Shaping a nanobody against a PucR family regulator

A helix-borne leucine stands out on this target, with side chains from the starting nanobody's CDR1 and CDR3 loops gathered around it. The target is a PucR family transcriptional regulator from Limosilactobacillus reuteri, possibly just one domain of it. All structures and effects on binding here are computed, and none has been tested by experiment.

Target: MLKRKDGKELIDTICEFIKCNMSVNQTAHNLFVHRNTLNNRLLRIKKLFELDPKNTEDLFQLFIGYISFYYRQTL

Starting nanobody: QVQLVESGGGLVQPGGSLRLSCAASGSTSGIKIMGWYRQAPGEQRESVASMGRTGLTDYADSVKGRFTISRDNAKNTVALQMNSLKPEDTAVYYCHAVTLRGFIIDDYWGQGTQVTVSS

Backbone model:
């Protein structure tokens, strides 16, 4: 898989954001980044996937998409 | 593969304007983000402006209010209107595109175009 570092970073961000109940402050704390850095990553996710991670329905779709991609690799 | 070709750079006086253009060709169906980076001598390459397919934009603080990014998704082109140019805007400007296919992210860069703001 010819991926830049960003791909894993964005997946980790989605997962941590869910884990932290969509808290920007807690997610940034847990990922050891400044709040501005996290907001920039969330904006990048929104631009790439055309889904807003700060919207519950869209975040659910992002997570399901990730799960489907992951299980496709293991099947 | 995506190829990016920039145009519109040059020499301009402080306070002047330039419009940069970039066209993408090749496997363009996966392009989600198009934008512009710049690099001055001895500096790290920095993001200037970017736009997603739905029009969501982001600008560096140093260019807000002076630069405007625009995009034509059908033609796979992006442009940067640069107004009120300052000597600190002097840099090589690179067109940038990001593709997404599934969860695979790839970045593509143009060759760069020189912008020089000087008396």
């Amino acid at each position: 898989m010819l991926k830049r570092k960003d791909g894993k970073e964005l997946i980790d961000t989605i997962c941590e954001f869910i884990k932290c109940n969509m808290s920007v402050n807690q997610t940034a704390h847990n990922l050891f980044v400044h709040r501005n850095t996290l907001n920039n990553r969330l904006l990048r996710i929104k631009k790439l996937f055309e889904l807003d991670p700060k919207n519950t329905e869209d975040l659910f779709q992002l997570f399901i998409g990730y799960i489907s991609f992951y299980y496709r690799q293991t099947l | 593969q995506v190829q990016l070709v920039e145009s519109g750079g040059g020499l301009v006086q402080p306070g002047g304007s330039l419009r940069l253009s970039c066209a993408a060709s090749g496997s363009t169906s996966g392009i989600k983000i198009m934008g512009w980076y710049r690099q001055a001598p001895g500096e790290q390459r920095e993001s200037v402006a970017s736009m997603g397919r739905t029009g969501l934009t982001d600008y560096a603080d140093s260019v807000k209010g002076r630069f405007t990014i625009s995009r034509d998704n059908a033609k796979n082109t992006v442009a940067l209107q640069m107004n009120s140019l300052k000597p600190e805007d002097t840099a090589v400007y690179y067109c940038h595109a990001v593709t997404l296919r599934g969860f695979i992210i790839d970045d593509y860069w143009g060759q760069g175009t020189q912008v020089t703001v000087s008396s």

Numbering runs sequentially along each chain, without an antibody scheme, which makes that target leucine L48. Each step changes the parent, meaning the best binder so far.

What is the likely effect of K to R at position 32, L to I at 56 and R to D at 101? Binder K32 touches target L48, binder L56 touches target L43, K46 and K47, and binder R101 has no steady partner.

Prediction: Likely a gain, and this becomes the parent. R32 adds a hydrogen bond to the target's L48 backbone, I56 gives up L43, and D101 stays unengaged. Arginine's reach may help, but the changes share the credit.

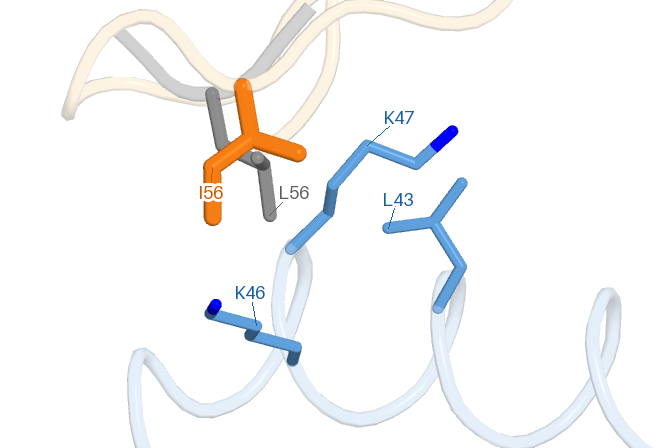
L to I at position 56 near target L43, K46 and K47, with the old side chain gray, the new one orange and the target's residues blue. These views use one predicted model apiece and draw its polar contacts as dashes; the text goes by what most predictions agree on, which may be fewer bonds.

What is expected from F to H at position 103, D to Y at 107 and Y to L at 108? In CDR3, F103 nestles among target I11, F49, G65, Y66, F69 and Y70. Binder D107 pairs backbones with target K3, and Y108 touches target L2.

Prediction: Expected to diminish binding greatly. No reliable bound arrangement emerges. Polar histidine may suit the hydrophobic pocket poorly, though any of these changes could be responsible.

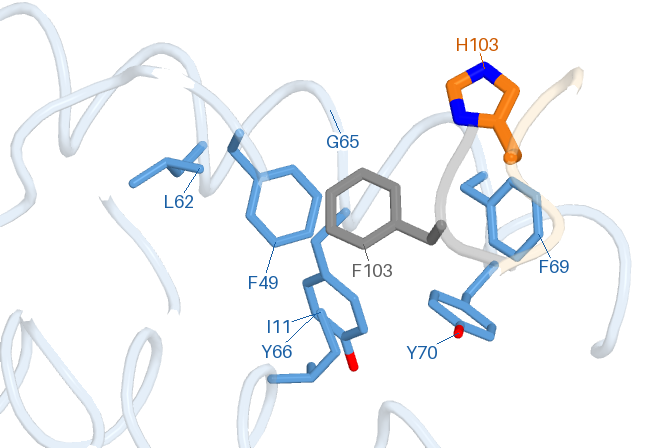
F to H at position 103, overlaid on the earlier pose, with target I11, F49, Y66 and F69.

Does F to Y at position 103 alone improve binding? The parent's ring occupies that same hydrophobic pocket.

Prediction: No, it is roughly neutral. Y103 keeps target F49, G65, Y66 and F69 but loses I11 and Y70, and binder I105 loses its backbone bond to target K5. The retained ring probably does enough, while the hydroxyl adds nothing evident.

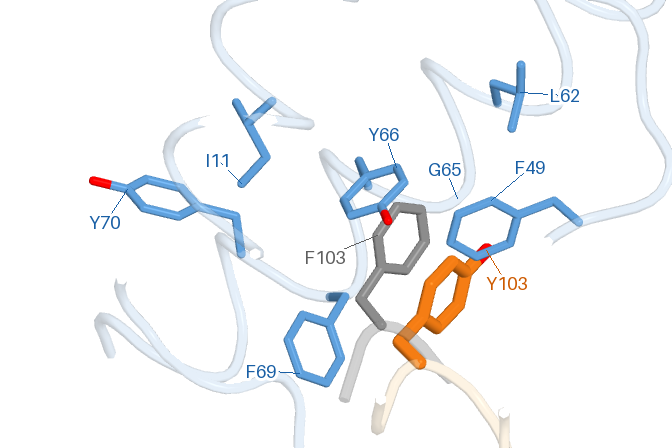
F to Y at position 103, with target I11, F49, Y66 and F69.

What is the likely effect of Y to I at position 108? This CDR3 tyrosine rests on target L2.

Prediction: Likely no real change, so the parent stays. I108 finds no lasting partner, binder D107 nears the like-charged target D6, and the binder's I105 backbone bond to target K5 disappears. The L2 contact seems dispensable.

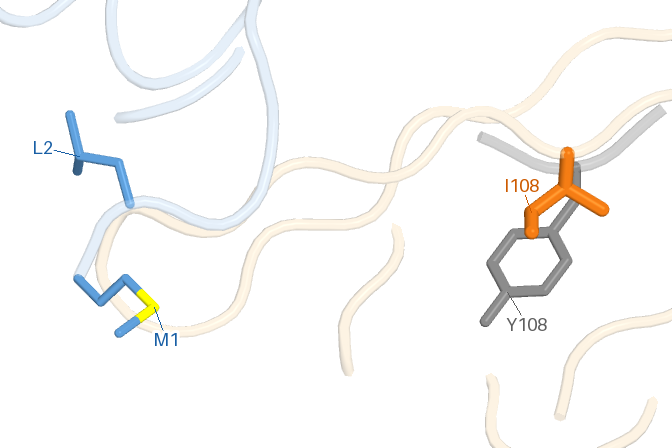
Y to I at position 108, with target M1 and L2.

What is expected from D to Y at position 107 alone? The aspartate's backbone bonds to the target strand at K3.

Prediction: Expected to diminish binding sharply, with no dependable placement of the binder. This change could by itself account for the earlier loss that included it. A backbone bond does not explain the result, since tyrosine could make one too. Perhaps a small acidic group better suits the nearby basic target residues.

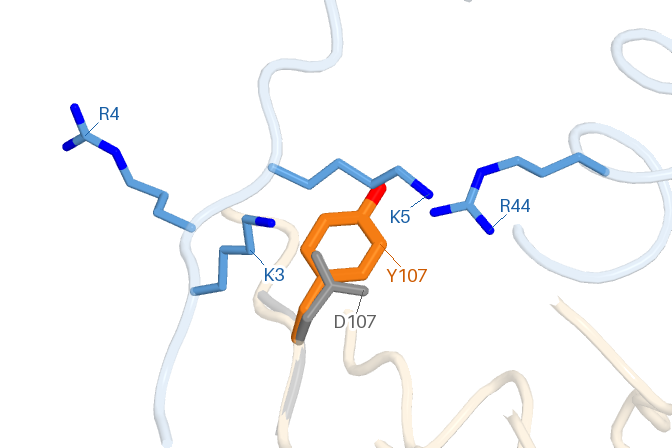
D to Y at position 107, overlaid on the earlier pose, with target K3, R4, K5 and R44.

Do I to S at position 33, F to W at 103 and I to Y at 105 improve binding? Binder I33 touches target K47 and L48, and F103 fills the pocket. Binder I105 contacts target K5, L10 and L48, pairing backbones with K5.

Prediction: No, they make it much worse. S33 loses L48, and W103 keeps only Y66 and F69 of the pocket. New hydrogen bonds, including Y105 to target E9 and the W103 backbone to target G7, apparently cannot repay the lost hydrophobic fit.

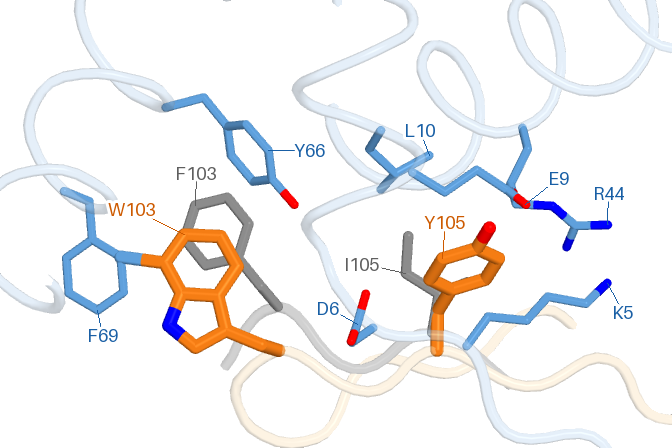
F to W at position 103 and I to Y at 105, the old binder overlaid on the new pose, with target E9, L10, Y66 and F69.

What is the likely effect of I to A at position 56, L to F at 100 and D to V at 107? Binder I56 lies against target K46 and K47, L100 against target L48 and F49, and D107 along target K3.

Prediction: Likely a large loss. The binder has no credible docked position, so the cause is uncertain. Removing the charge at 107 is again a suspect, as is crowding at 100.

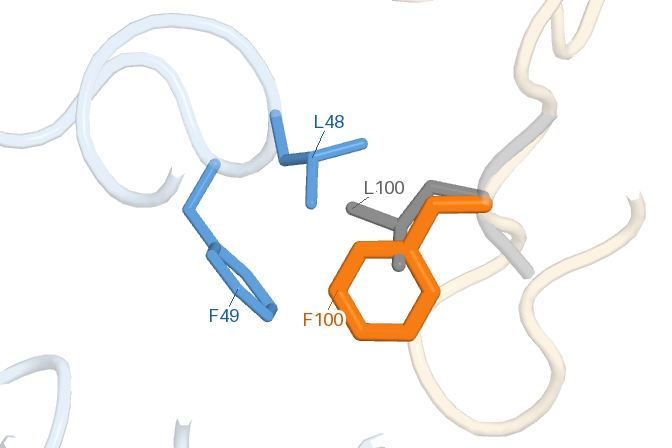
L to F at position 100, overlaid on the earlier pose, with target L48 and F49.

What is expected from I to T at position 105? This CDR3 isoleucine touches target K5, L10 and L48 and shares a backbone bond with K5.

Prediction: Expected to enhance binding, giving a new parent. T105 keeps L48, lets go of K5 and L10, and hydrogen-bonds to target D6. Threonine retains isoleucine's branched shape but adds a hydroxyl, which plausibly suits a spot between hydrophobic and charged residues.

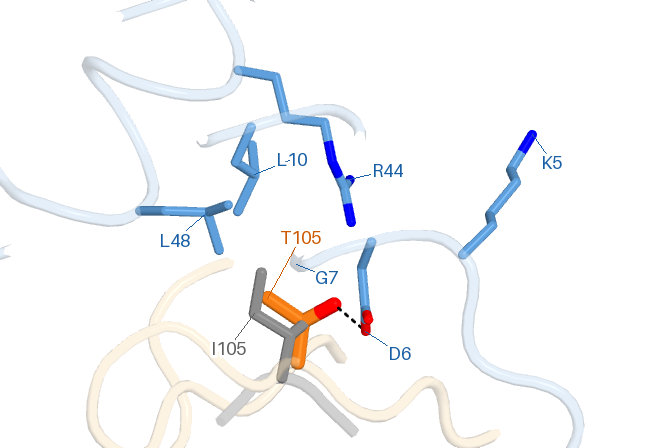
I to T at position 105, with target K5, D6, L10 and L48.

Do I to W at position 56, F to I at 103 and D to R at 106 improve binding? Binder I56 meets target K46 and K47, F103 holds the pocket, and D106 forms a salt bridge with target R4.

Prediction: No, they make it far worse, leaving no trustworthy complex. Arginine facing R4 could turn attraction into repulsion, but the missing ring at 103 and the bulk at 56 may also matter.

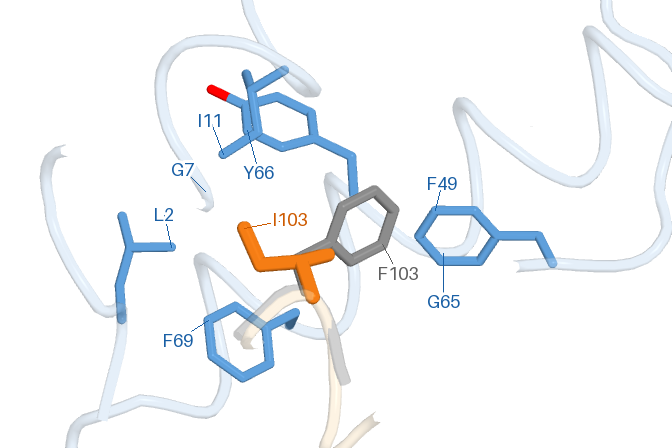
F to I at position 103, with target I11, F49, Y66 and F69.

What is the likely effect of T to V at position 54, F to Y at 103 and T to H at 105? Binder T54 touches target E50, F103 sits in the pocket, and T105 bonds to target D6 and touches L48.

Prediction: Likely a steep loss. V54 still touches E50, Y103 misses I11, and H105 contacts D6, L10 and L48 without the hydrogen bond. Binder D107 gains a salt bridge to target R44. Since Y103 alone is neutral on an earlier parent, suspicion leans toward the two lost threonines.

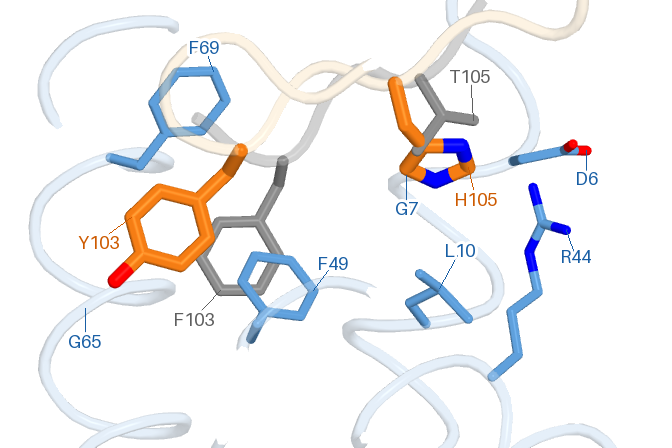
F to Y at position 103 and T to H at 105, with target D6, L10, F49 and F69.

What is expected from V to P at position 98, L to M at 100 and F to V at 103? In CDR3, V98 touches target L48, L100 touches target L48 and F49, and F103 fills the pocket.

Prediction: Expected to diminish binding severely, with no convincing bound structure. Proline may distort the loop and valine may underfill the pocket, though neither is tested alone.

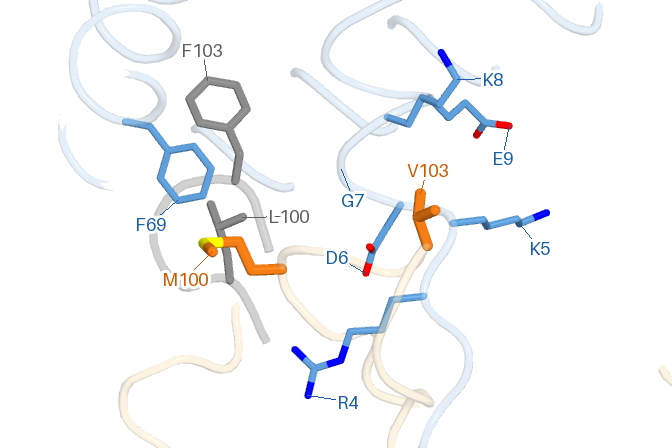
F to V at position 103 and L to M at 100, overlaid on the earlier pose, with target R4 through E9 and F69.

Do R to I at position 32, G to D at 52 and V to L at 98 improve binding? Binder R32 and V98 both touch target L48, with R32 also bonding to its backbone. Binder G52 only grazes target K47.

Prediction: No, they make it much worse, and the binder's placement is uncertain. Isoleucine cannot supply arginine's side-chain hydrogen bond, and D52 might repel target E50, but there are no new contacts to judge by.

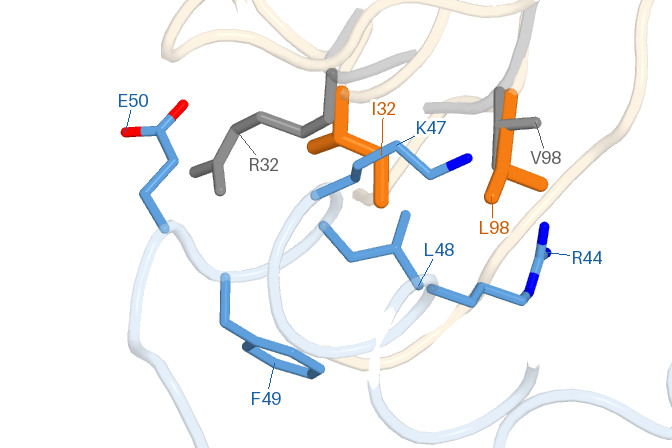
R to I at position 32 and V to L at 98, overlaid on the earlier pose, with target K47, L48 and E50.

What is the likely effect of I to Y at position 33, S to T at 50 and G to A at 102? Binder I33 touches target K47 and L48, S50 hydrogen-bonds to target K47, and G102 brushes target F49 and F69.

Prediction: Likely a large loss. Y33 keeps both neighbors, T50 touches K47 without bonding, and A102 has no stable contact. Binder R32 loses its bond to L48 and R53 its salt bridge to target E50, although binder T54 gains bonds to E50. Added bulk may be displacing the loops.

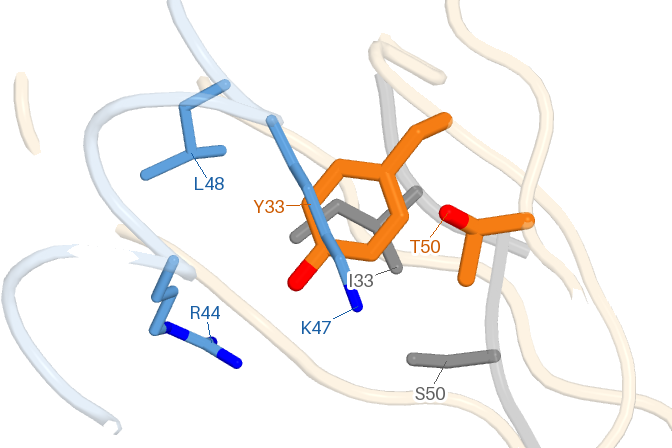
I to Y at position 33 and S to T at 50, with target R44, K47 and L48.

What is expected from G to S at position 52 alone? This CDR2 glycine scarcely reaches target K47.

Prediction: Expected to have essentially no effect, so it is not kept. S52 rests against K47 and hydrogen-bonds to target E50, as do binder T54 and the R53 backbone. However, R53 loses its salt bridge and binder V98 leaves target L48, so gains and losses may cancel.

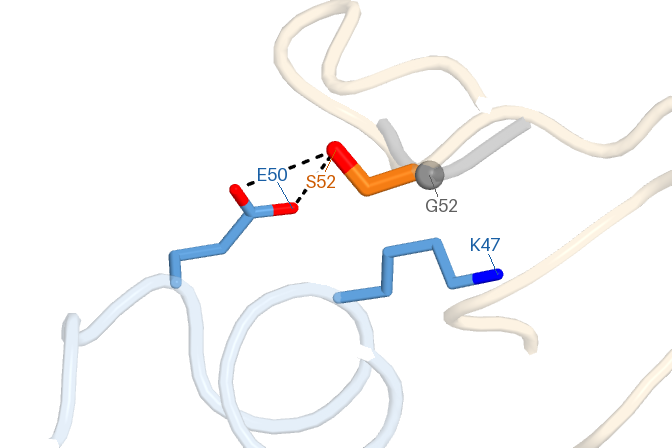
G to S at position 52, with target K47 and E50.

Do D to E at position 58, G to E at 102 and F to L at 103 improve binding? Binder D58 touches target L43, G102 skims target F49 and F69, and F103 occupies the pocket.

Prediction: No, they make it far worse. E58 adds a salt bridge to target K47 and E102 touches F69. L103 gains a backbone bond to target G7 but loses G65 and Y66. A less filled pocket with a charge at its rim may outweigh the additions.

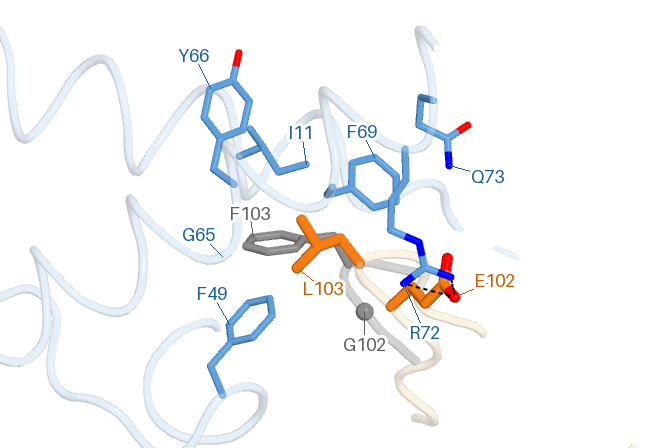
F to L at position 103 and G to E at 102, with target I11, F49, Y66 and F69.

What is the likely effect of R to M at position 53, D to E at 58 and G to L at 102? Binder R53 forms a salt bridge with target E50, D58 meets target L43, and G102 lightly contacts target F49 and F69.

Prediction: Likely a loss. M53 hardly reaches E50, while E58 again pairs with target K47 and L102 touches target F69 and R72. Giving up the E50 attraction, or glycine's flexibility, may cost more than these contacts return.

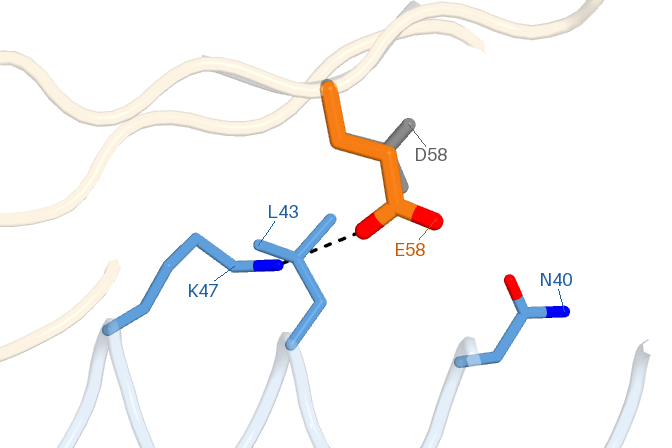
D to E at position 58, with target N40, L43 and K47.

What is expected from G to S at position 52, T to S at 54 and T to S at 99? Binder G52 grazes target K47, T54 touches target E50, and T99 has no steady partner.

Prediction: Expected to enhance binding, and all three are kept. S52, S54 and the R53 backbone hydrogen-bond to E50, replacing R53's salt bridge. Binder D58 gains a salt bridge to target K47, binder I104 touches target D6, and S99 stays unengaged. Since S52 alone is neutral, the gain seems to need at least one companion change, perhaps the slimmer S54 letting CDR2 settle around E50.

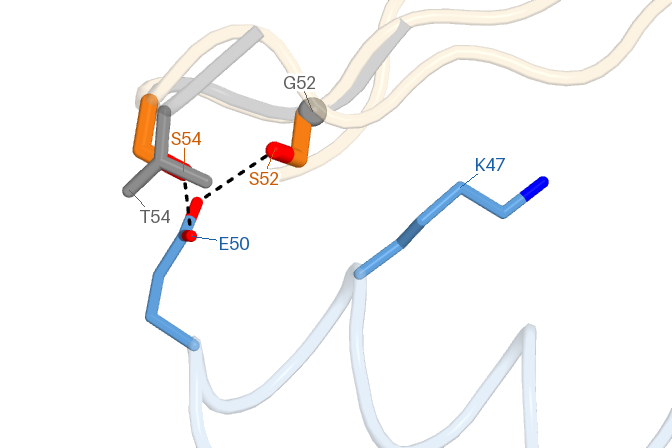
G to S at position 52 and T to S at 54, with target K47 and E50.

This design is the overall best, with a confidently modeled interface and predicted binding far better than the start's. It carries R32, S52, S54, I56, S99, D101 and T105.

Final nanobody: QVQLVESGGGLVQPGGSLRLSCAASGSTSGIRIMGWYRQAPGEQRESVASMSRSGITDYADSVKGRFTISRDNAKNTVALQMNSLKPEDTAVYYCHAVSLDGFITDDYWGQGTQVTVSS

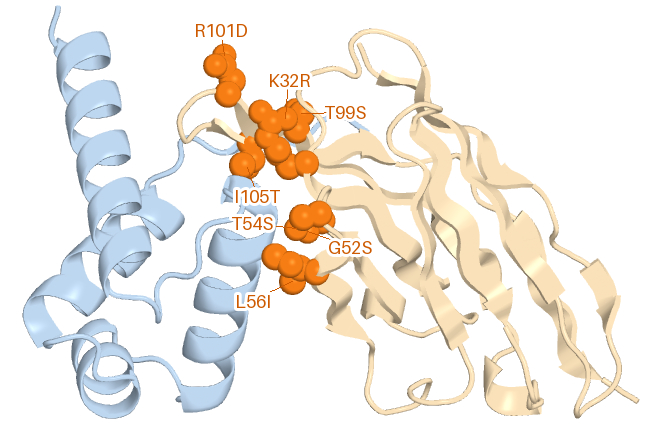
The whole final complex, with the target pale blue, the binder pale orange and side chains that differ from the start as orange spheres.

The predictions favor a hydrophobic center: binder I33, V98 and L100, joined by R32, around target L48, and F103 in the pocket of target I11, I14, F49, G65, Y66 and F69. Tyrosine is tolerated at 103. Every other replacement there fares poorly, though always alongside other changes.

Around that center, they favor small polar side chains. Binder S50 and D58 engage target K47, with I56 alongside, while S52 and S54 engage target E50. CDR3 follows the target's K3 to K5 strand, with threonine preferred at 105 and aspartates at 106 and 107 pairing with target R4 and K5. Position 108 appears more forgiving.

The clearest thing to avoid is tyrosine at 107. On the weaker evidence of combined changes, the predictions also discourage large rings at 105, replacing G102, reversing the charge at 106, and trading the fit around L48 and the pocket for extra polar contacts.